# Mutations in a minibinder against an XRE-family transcriptional regulator from Methanoplanus

Target sequence: MFSRKIFHYDFKTVLEDELKRTGMSIKDLSEKAGIPSATIYKITSGERDPRFSTIKAICAAFEPSGGEFVAVIGAKFLLDDIETKSISAAGKEYRIKGYPSYSLEECIVSAVKAEKDGAGGIVCAPVLASLVERIVDIPVVIMKPGNKAMTDSIKSLEKRLE

Starting binder sequence: SPFSGLPNMTDDEFRDLLDQMIAVAEASDSPQDRKILQYLRYFRFHLDAAEKLGTPEEEVREFKEQVGEVLSEIGADALMARLEALNQ

Backbone model:
């Protein structure tokens, strides 16, 4: 993760590696981070140490594009049907990430991991929602059956995030 | 649908139904019954979880309704018919 690497390695080197890995141009980074291209070139050349505000803006620019991700806690066979999808709701793009759970213990571990992974919210079965709500600070929404359930769950999360 | 009455069952009646359907599905080699079995076992886990967590009756009723909707959607009617035939 870019934001972890900058505490262990030279920022210039980590930045160059991340631009190469992602295929992002300096122009693209400049636009996304709100940092002048000249400033970014000076950092990559070693001419300038970045201010902390510049580091924060660059870190934010390397966060995944396409919006937040939603965690779904459930059985693996159900998760295989939905994990490849992105869902647009209320002007935001949501990626779906599955967290398998077949016991209360696994449900607890999955909820904690989803929050640590940066999930914007959790979708889970109604019975488990009261447990998960006590464990995490992110919104928890009940999963309903059917193809429409994912879109409705994300719309419910949007209301909870406001 | 044979599953529209699930919300009106007691928890014990619902548990017994799930256990009986699981037994019928376990005895079958058909790919459809094996898929249904995955759902039944998962629902059975949720029923046990509801008991342990003290889930309110209305939430358990909603869960039973959702189970009925899923079982109808995945075509578990034939499994239910086979169970009913065995109980005659």

All structures and outcomes described here are computed by a model, and none comes from an experiment.

## Leucine in place of Tyr39, methionine in place of His46 and methionine in place of Glu69

This triple mutant is predicted to bind worse than the starting binder, which remains the parent sequence. In the parent, the binder's third helix sets Tyr39 against target Phe77 and Leu78, and His46 against target Ala125 and Leu128. Glu69, on the fourth helix, has no regular partner. The model cannot place the mutant reliably, so its contacts are unknown and the loss cannot be assigned to one mutation.

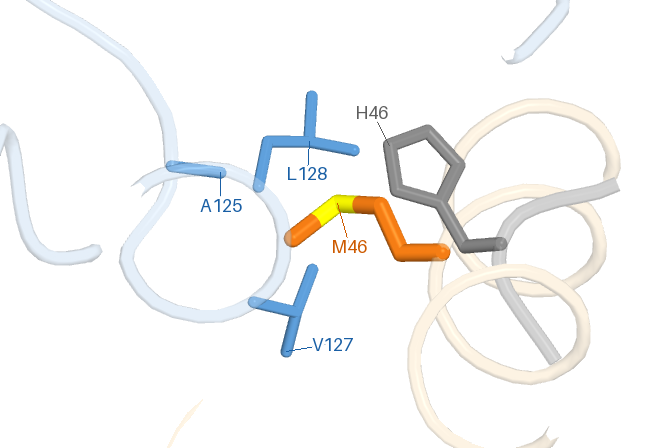
Methionine in place of His46 near target Ala125, Val127 and Leu128, with the old side chain gray, the new one orange and target residues blue. Each close-up shows one of several predicted models, with close polar atoms joined by dashes; only those that persist from model to model count as bonds in the text.

## Isoleucine in place of Tyr39, phenylalanine in place of Tyr42 and serine in place of Phe45

The calculation strongly disfavors these three mutations together. Binder Tyr42 lies against target Gly74, Ala75, Leu78 and Tyr102 and hydrogen-bonds to the Ala75 backbone, while binder Phe45 covers target Tyr102, Ser103 and Leu128. The mutant gives up the aromatic rings at 39 and 45 and the hydroxyl at 42, and its position on the target becomes uncertain. Any of these losses could contribute.

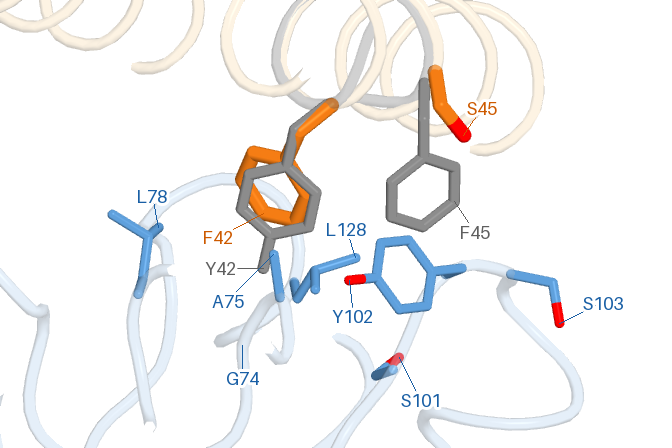
Phenylalanine in place of Tyr42 and serine in place of Phe45, laid onto the parent's pose near target Ala75, Leu78, Tyr102 and Leu128.

## Leucine in place of His46

With leucine in place of binder His46, predicted affinity increases, and this mutant becomes the parent sequence. Leucine meets the same target residues as histidine, Ala125 and Leu128. Both have hydrocarbon side chains that offer nothing to the polar nitrogens of an imidazole ring, so the gain probably comes from a better chemical match.

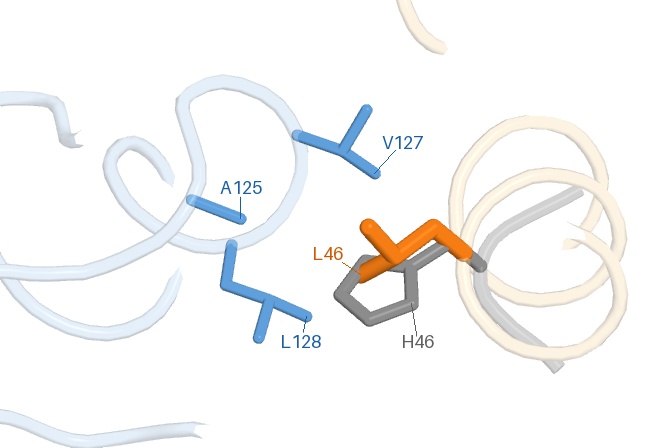
Leucine in place of His46 beside target Ala125, Val127 and Leu128.

## Alanine in place of Leu37, leucine in place of Thr55 and alanine in place of Glu69

The predicted effect of this combination is positive, and all three mutations enter the parent sequence. Binder Thr55, in the loop after the third helix, only grazes target Val127, whereas leucine settles against it. Positions 37 and 69 engage the target neither before nor after, and binder Phe45 loses its contact with target Leu128. Added hydrophobic contact with Val127 is a plausible source of the gain, although no mutant tests Leu55 alone.

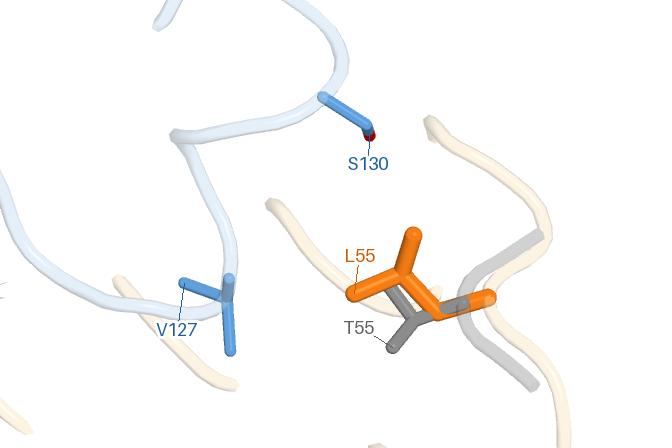
Leucine in place of Thr55 near target Val127 and Ser130.

## Methionine in place of Leu46

Methionine in place of the binder's Leu46 is predicted to bind much worse, so leucine stays. Where leucine rests firmly on target Ala125 and Leu128, methionine merely brushes Ala125 and Val127. Hydrophobicity alone is evidently insufficient: the site seems to suit a compact, branched side chain better than a long, flexible one.

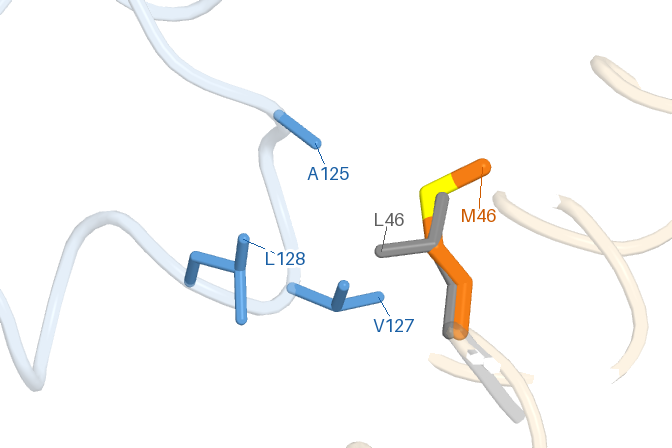
Methionine in place of Leu46 near target Ala125, Val127 and Leu128.

## Tryptophan in place of Gln66

The calculation favors tryptophan in place of Gln66, on the binder's fourth helix, and the mutation is carried forward. Glutamine touches target Pro145. Tryptophan instead lies against target Ala125 and Pro126 and hydrogen-bonds to the backbone of Met143. An indole ring offers both a broad nonpolar face and an NH donor, which may explain its fit among these loops.

The surrounding interface also adjusts. Binder Phe45 regains target Leu128, binder Glu59 forms a hydrogen bond to target Ser130, and binder Ala69 meets target Pro145 as binder Phe43 leaves it.

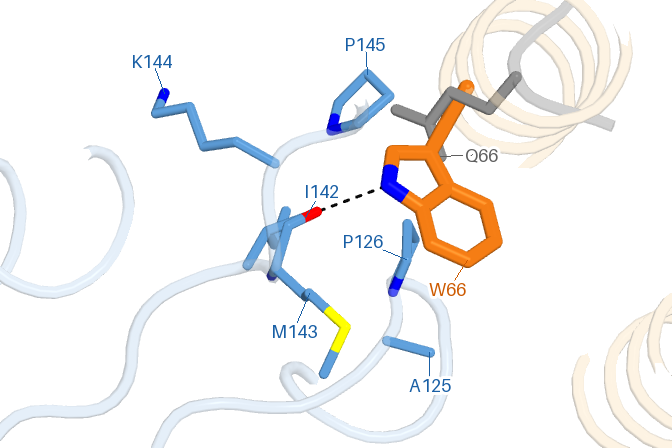
Tryptophan in place of Gln66 among target Ala125, Pro126, Met143 and Pro145.

## Methionine in place of Val70

Predicted affinity is essentially unchanged with methionine in place of binder Val70, and the parent keeps valine. Both side chains contact target Pro145. Valine apparently supplies enough nonpolar surface for the proline ring, and extra length finds no new partner.

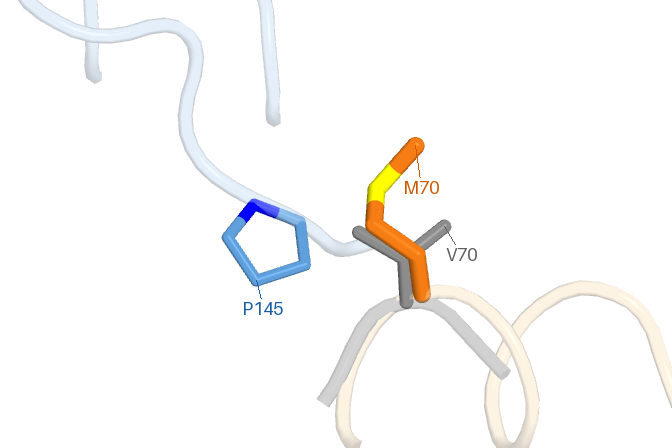
Methionine in place of Val70 beside target Pro145.

## Alanine in place of Val67

Alanine in place of binder Val67 has a neutral predicted effect and is not retained. Neither residue makes lasting contact with the target, which fits the tolerance of a smaller side chain. Elsewhere, binder Tyr42 picks up target Phe77, with no evident benefit.

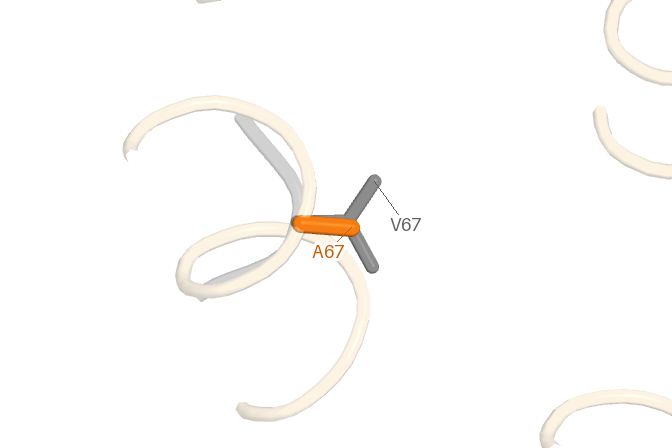
Alanine in place of Val67, with no target residue near enough to be drawn.

## Arginine in place of Lys35

With arginine in place of binder Lys35, the mutant is predicted to bind about as well as the parent, which is kept. Lysine only just reaches target Asp81, while arginine forms a salt bridge with it. An ion pair at the edge of an interface competes with water, which may be why this one earns so little.

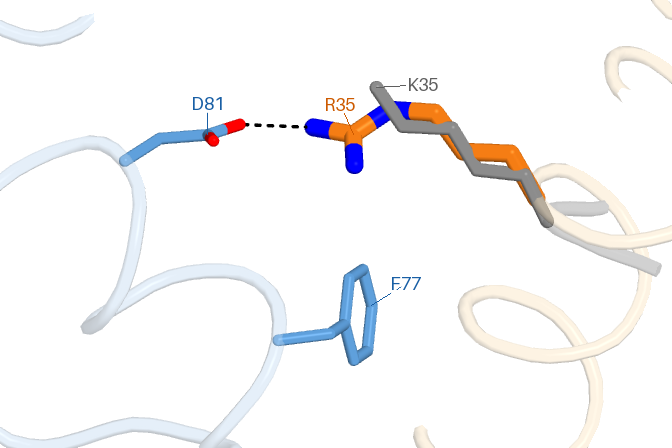
Arginine in place of Lys35 near target Phe77 and Asp81.

## Isoleucine in place of Phe45

Predicted affinity decreases sharply with isoleucine in place of binder Phe45, and the mutation is discarded. The phenyl ring spans target Tyr102, Ser103 and Leu128, but isoleucine keeps only Tyr102. Its shorter, β-branched side chain probably cannot bridge the gap from the Tyr102 loop to the Leu128 helix. This also suggests that losing Phe45 contributed to the earlier result with serine here.

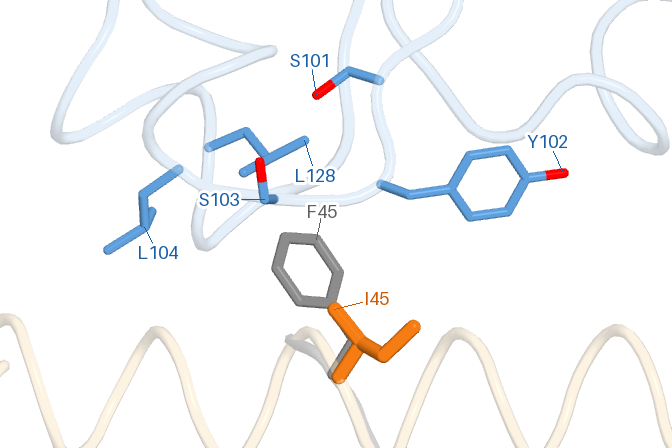
Isoleucine in place of Phe45 near target Tyr102, Ser103 and Leu128.

## Alanine in place of Glu65

The calculation is indifferent to alanine in place of binder Glu65, so the parent stands. Although it neighbors Trp66, this position stays clear of the target with either side chain, and its charge appears dispensable. Binder Tyr42 again gains a contact with target Phe77.

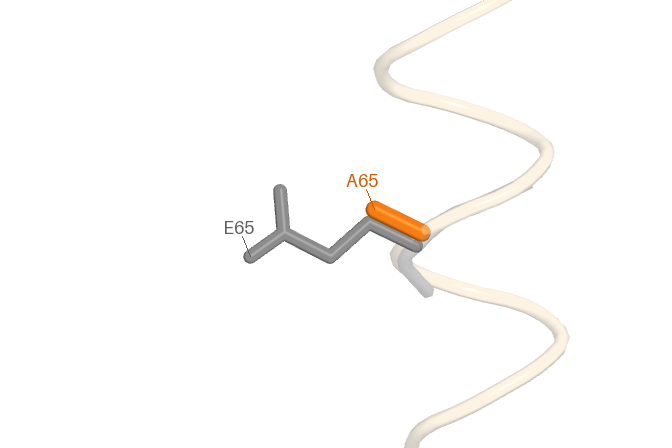
Alanine in place of Glu65, with no target residue within drawing range.

## Methionine in place of Lys35

Methionine in place of binder Lys35 leaves predicted affinity much as it was, and lysine is kept. The positive charge disappears, along with the faint contact to target Asp81. Taken with the arginine mutant, this suggests that pairing with Asp81 matters little.

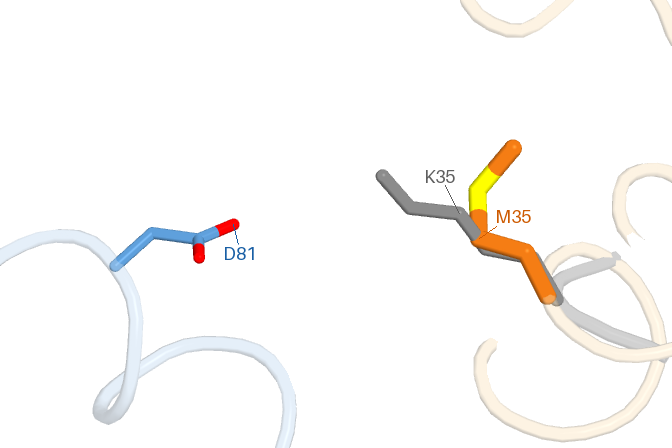
Methionine in place of Lys35 near target Asp81.

## Alanine in place of Glu62, alanine in place of Glu73 and glutamate in place of Asp77

Together these mutations have no appreciable predicted effect, and none is adopted. Binder positions 62 and 77 remain out of contact. Binder Glu73 rests on target Gly146 and hydrogen-bonds to the Asn147 backbone, whereas alanine loses the bond and scarcely reaches Gly146. Binder Tyr42 adds target Phe77. The hydrogen bond seems expendable, though the accompanying changes could mask a cost.

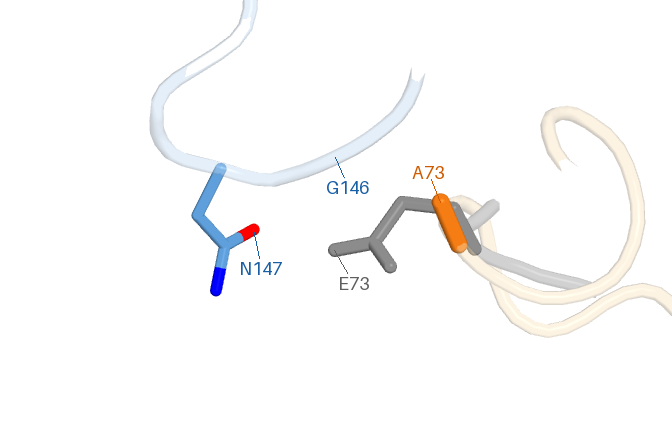
Alanine in place of Glu73 near target Gly146 and Asn147.

## Asparagine in place of Asp19, methionine in place of Val70 and alanine in place of Ile74

This mutant is predicted to bind on a par with the parent, which is again retained. Binder Met70 preserves the contact with target Pro145, as it does alone, and positions 19 and 74 have no consistent target partner in either form. Binder Tyr42 trades target Gly74 for Phe77, a shift that appears to make little difference.

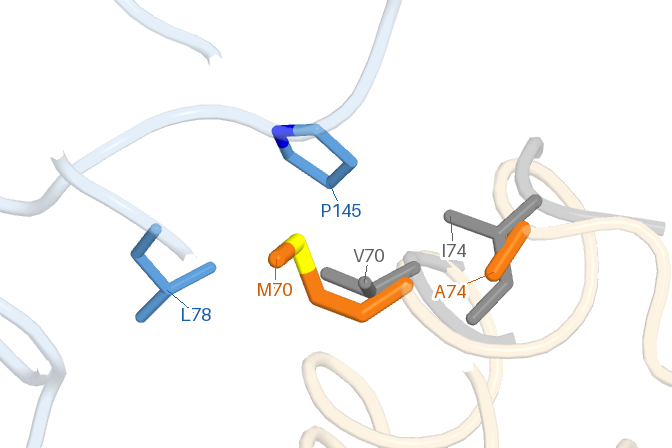
Methionine in place of Val70 and alanine in place of Ile74, with target Leu78 and Pro145.

## Arginine in place of Tyr42

Arginine in place of binder Tyr42 has a strongly negative predicted effect and is rejected. In the current parent, the tyrosine lies over target Gly74, Ala75 and Leu78. With arginine, the model finds no dependable arrangement of the complex. A flexible, charged side chain is probably a poor substitute for a flat ring on this largely nonpolar patch.

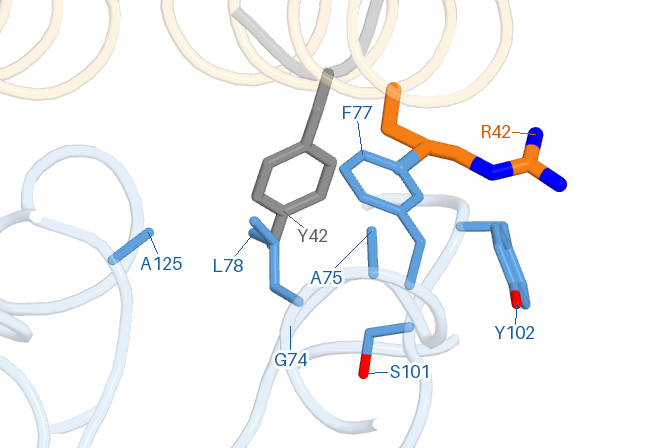
Arginine in place of Tyr42 near target Gly74, Ala75, Phe77 and Leu78.

## Glutamine in place of Leu46, threonine in place of Ala49 and aspartate in place of Glu59

Predicted affinity decreases for this combination, leaving the parent unchanged. Binder Gln46 contacts target Val127 instead of Ala125 and Leu128, and Thr49 likewise meets Val127, whereas Ala49 rests on target Leu104. The shorter Asp59 loses the hydrogen bond to target Ser130, which binder Leu55 now touches. Binder Lys52 and Leu53 also part from Leu104. The polar substitutions may displace the end of the third helix from its hydrophobic seat, but their separate effects are unresolved.

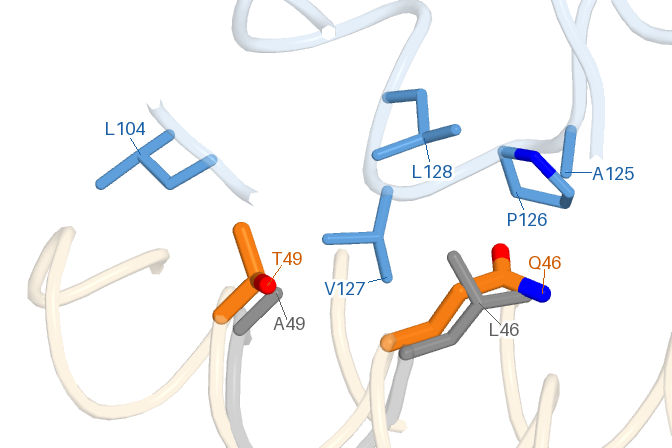
Glutamine in place of Leu46 and threonine in place of Ala49 near target Leu104, Ala125, Val127 and Leu128.

## Serine in place of Glu73

Serine in place of binder Glu73 is neither favored nor disfavored by the calculation, and glutamate remains. Serine loses the hydrogen bond to the backbone of target Asn147 and only skims Gly146, while binder Tyr42 gains target Phe77. This single mutation supports the inference that the bond contributes little.

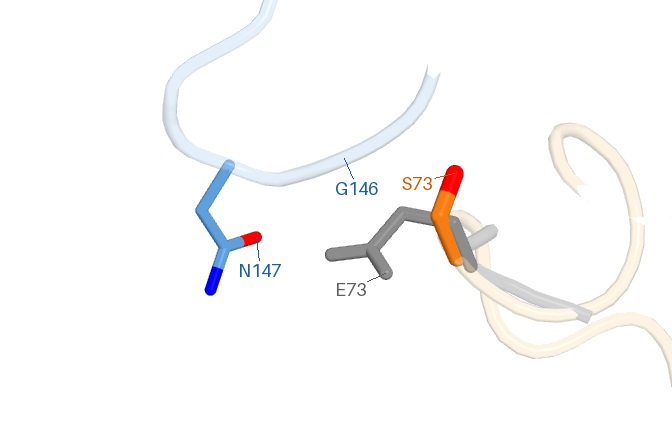
Serine in place of Glu73 near target Gly146 and Asn147.

## Histidine in place of Glu73

With histidine in place of binder Glu73, predicted affinity holds level, and the mutation is not taken up. Histidine lies against target Gly146 and Asn147 and hydrogen-bonds to the latter. Since small, acidic and aromatic side chains fare alike here, this target loop seems to discriminate little among them.

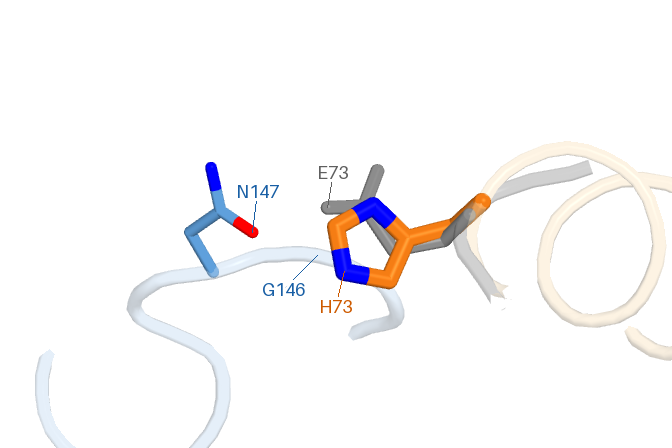
Histidine in place of Glu73 beside target Gly146 and Asn147.

## The final sequence and the target's preferences

The best design is the parent sequence established by the Trp66 mutant. It carries Ala37, Leu46, Leu55, Trp66 and Ala69, has a confidently modelled interface, and is predicted to bind much better than the starting binder.

Final binder sequence: SPFSGLPNMTDDEFRDLLDQMIAVAEASDSPQDRKIAQYLRYFRFLLDAAEKLGLPEEEVREFKEWVGAVLSEIGADALMARLEALNQ

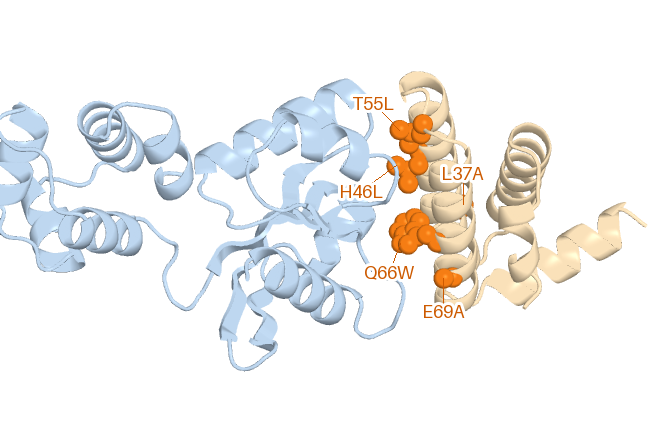
The final complex, with the target pale blue, the binder pale orange and side chains that differ from the start as orange spheres.

The predictions favor a mainly hydrophobic interface with closely matched shapes. On the binder's third helix, they favor aromatic rings at two positions: Tyr42 over target Gly74, Ala75 and Leu78, and Phe45 across target Tyr102, Ser103 and Leu128. Position 46 does best with leucine against target Ala125 and Leu128. On the fourth helix, tryptophan at 66 is favored, covering target Ala125 and Pro126 while bonding to the Met143 backbone.

Other contacts support this core, although their individual worth is untested. Binder Gln38 and Tyr39 cover target Phe77, binder Ala49, Lys52 and Leu53 surround target Leu104, and binder Ala50, Leu55 and Phe63 meet target Val127. Valine and methionine serve equally at 70, against target Pro145.

The calculations argue against arginine at 42, isoleucine at 45 and methionine at 46 and, less certainly, against replacing Tyr39 or putting polar residues at 46 and 49 together. They give little reward for polar contacts from binder positions 35 and 73 to target Asp81 and Asn147, so the priority is to fit the target's nonpolar surface.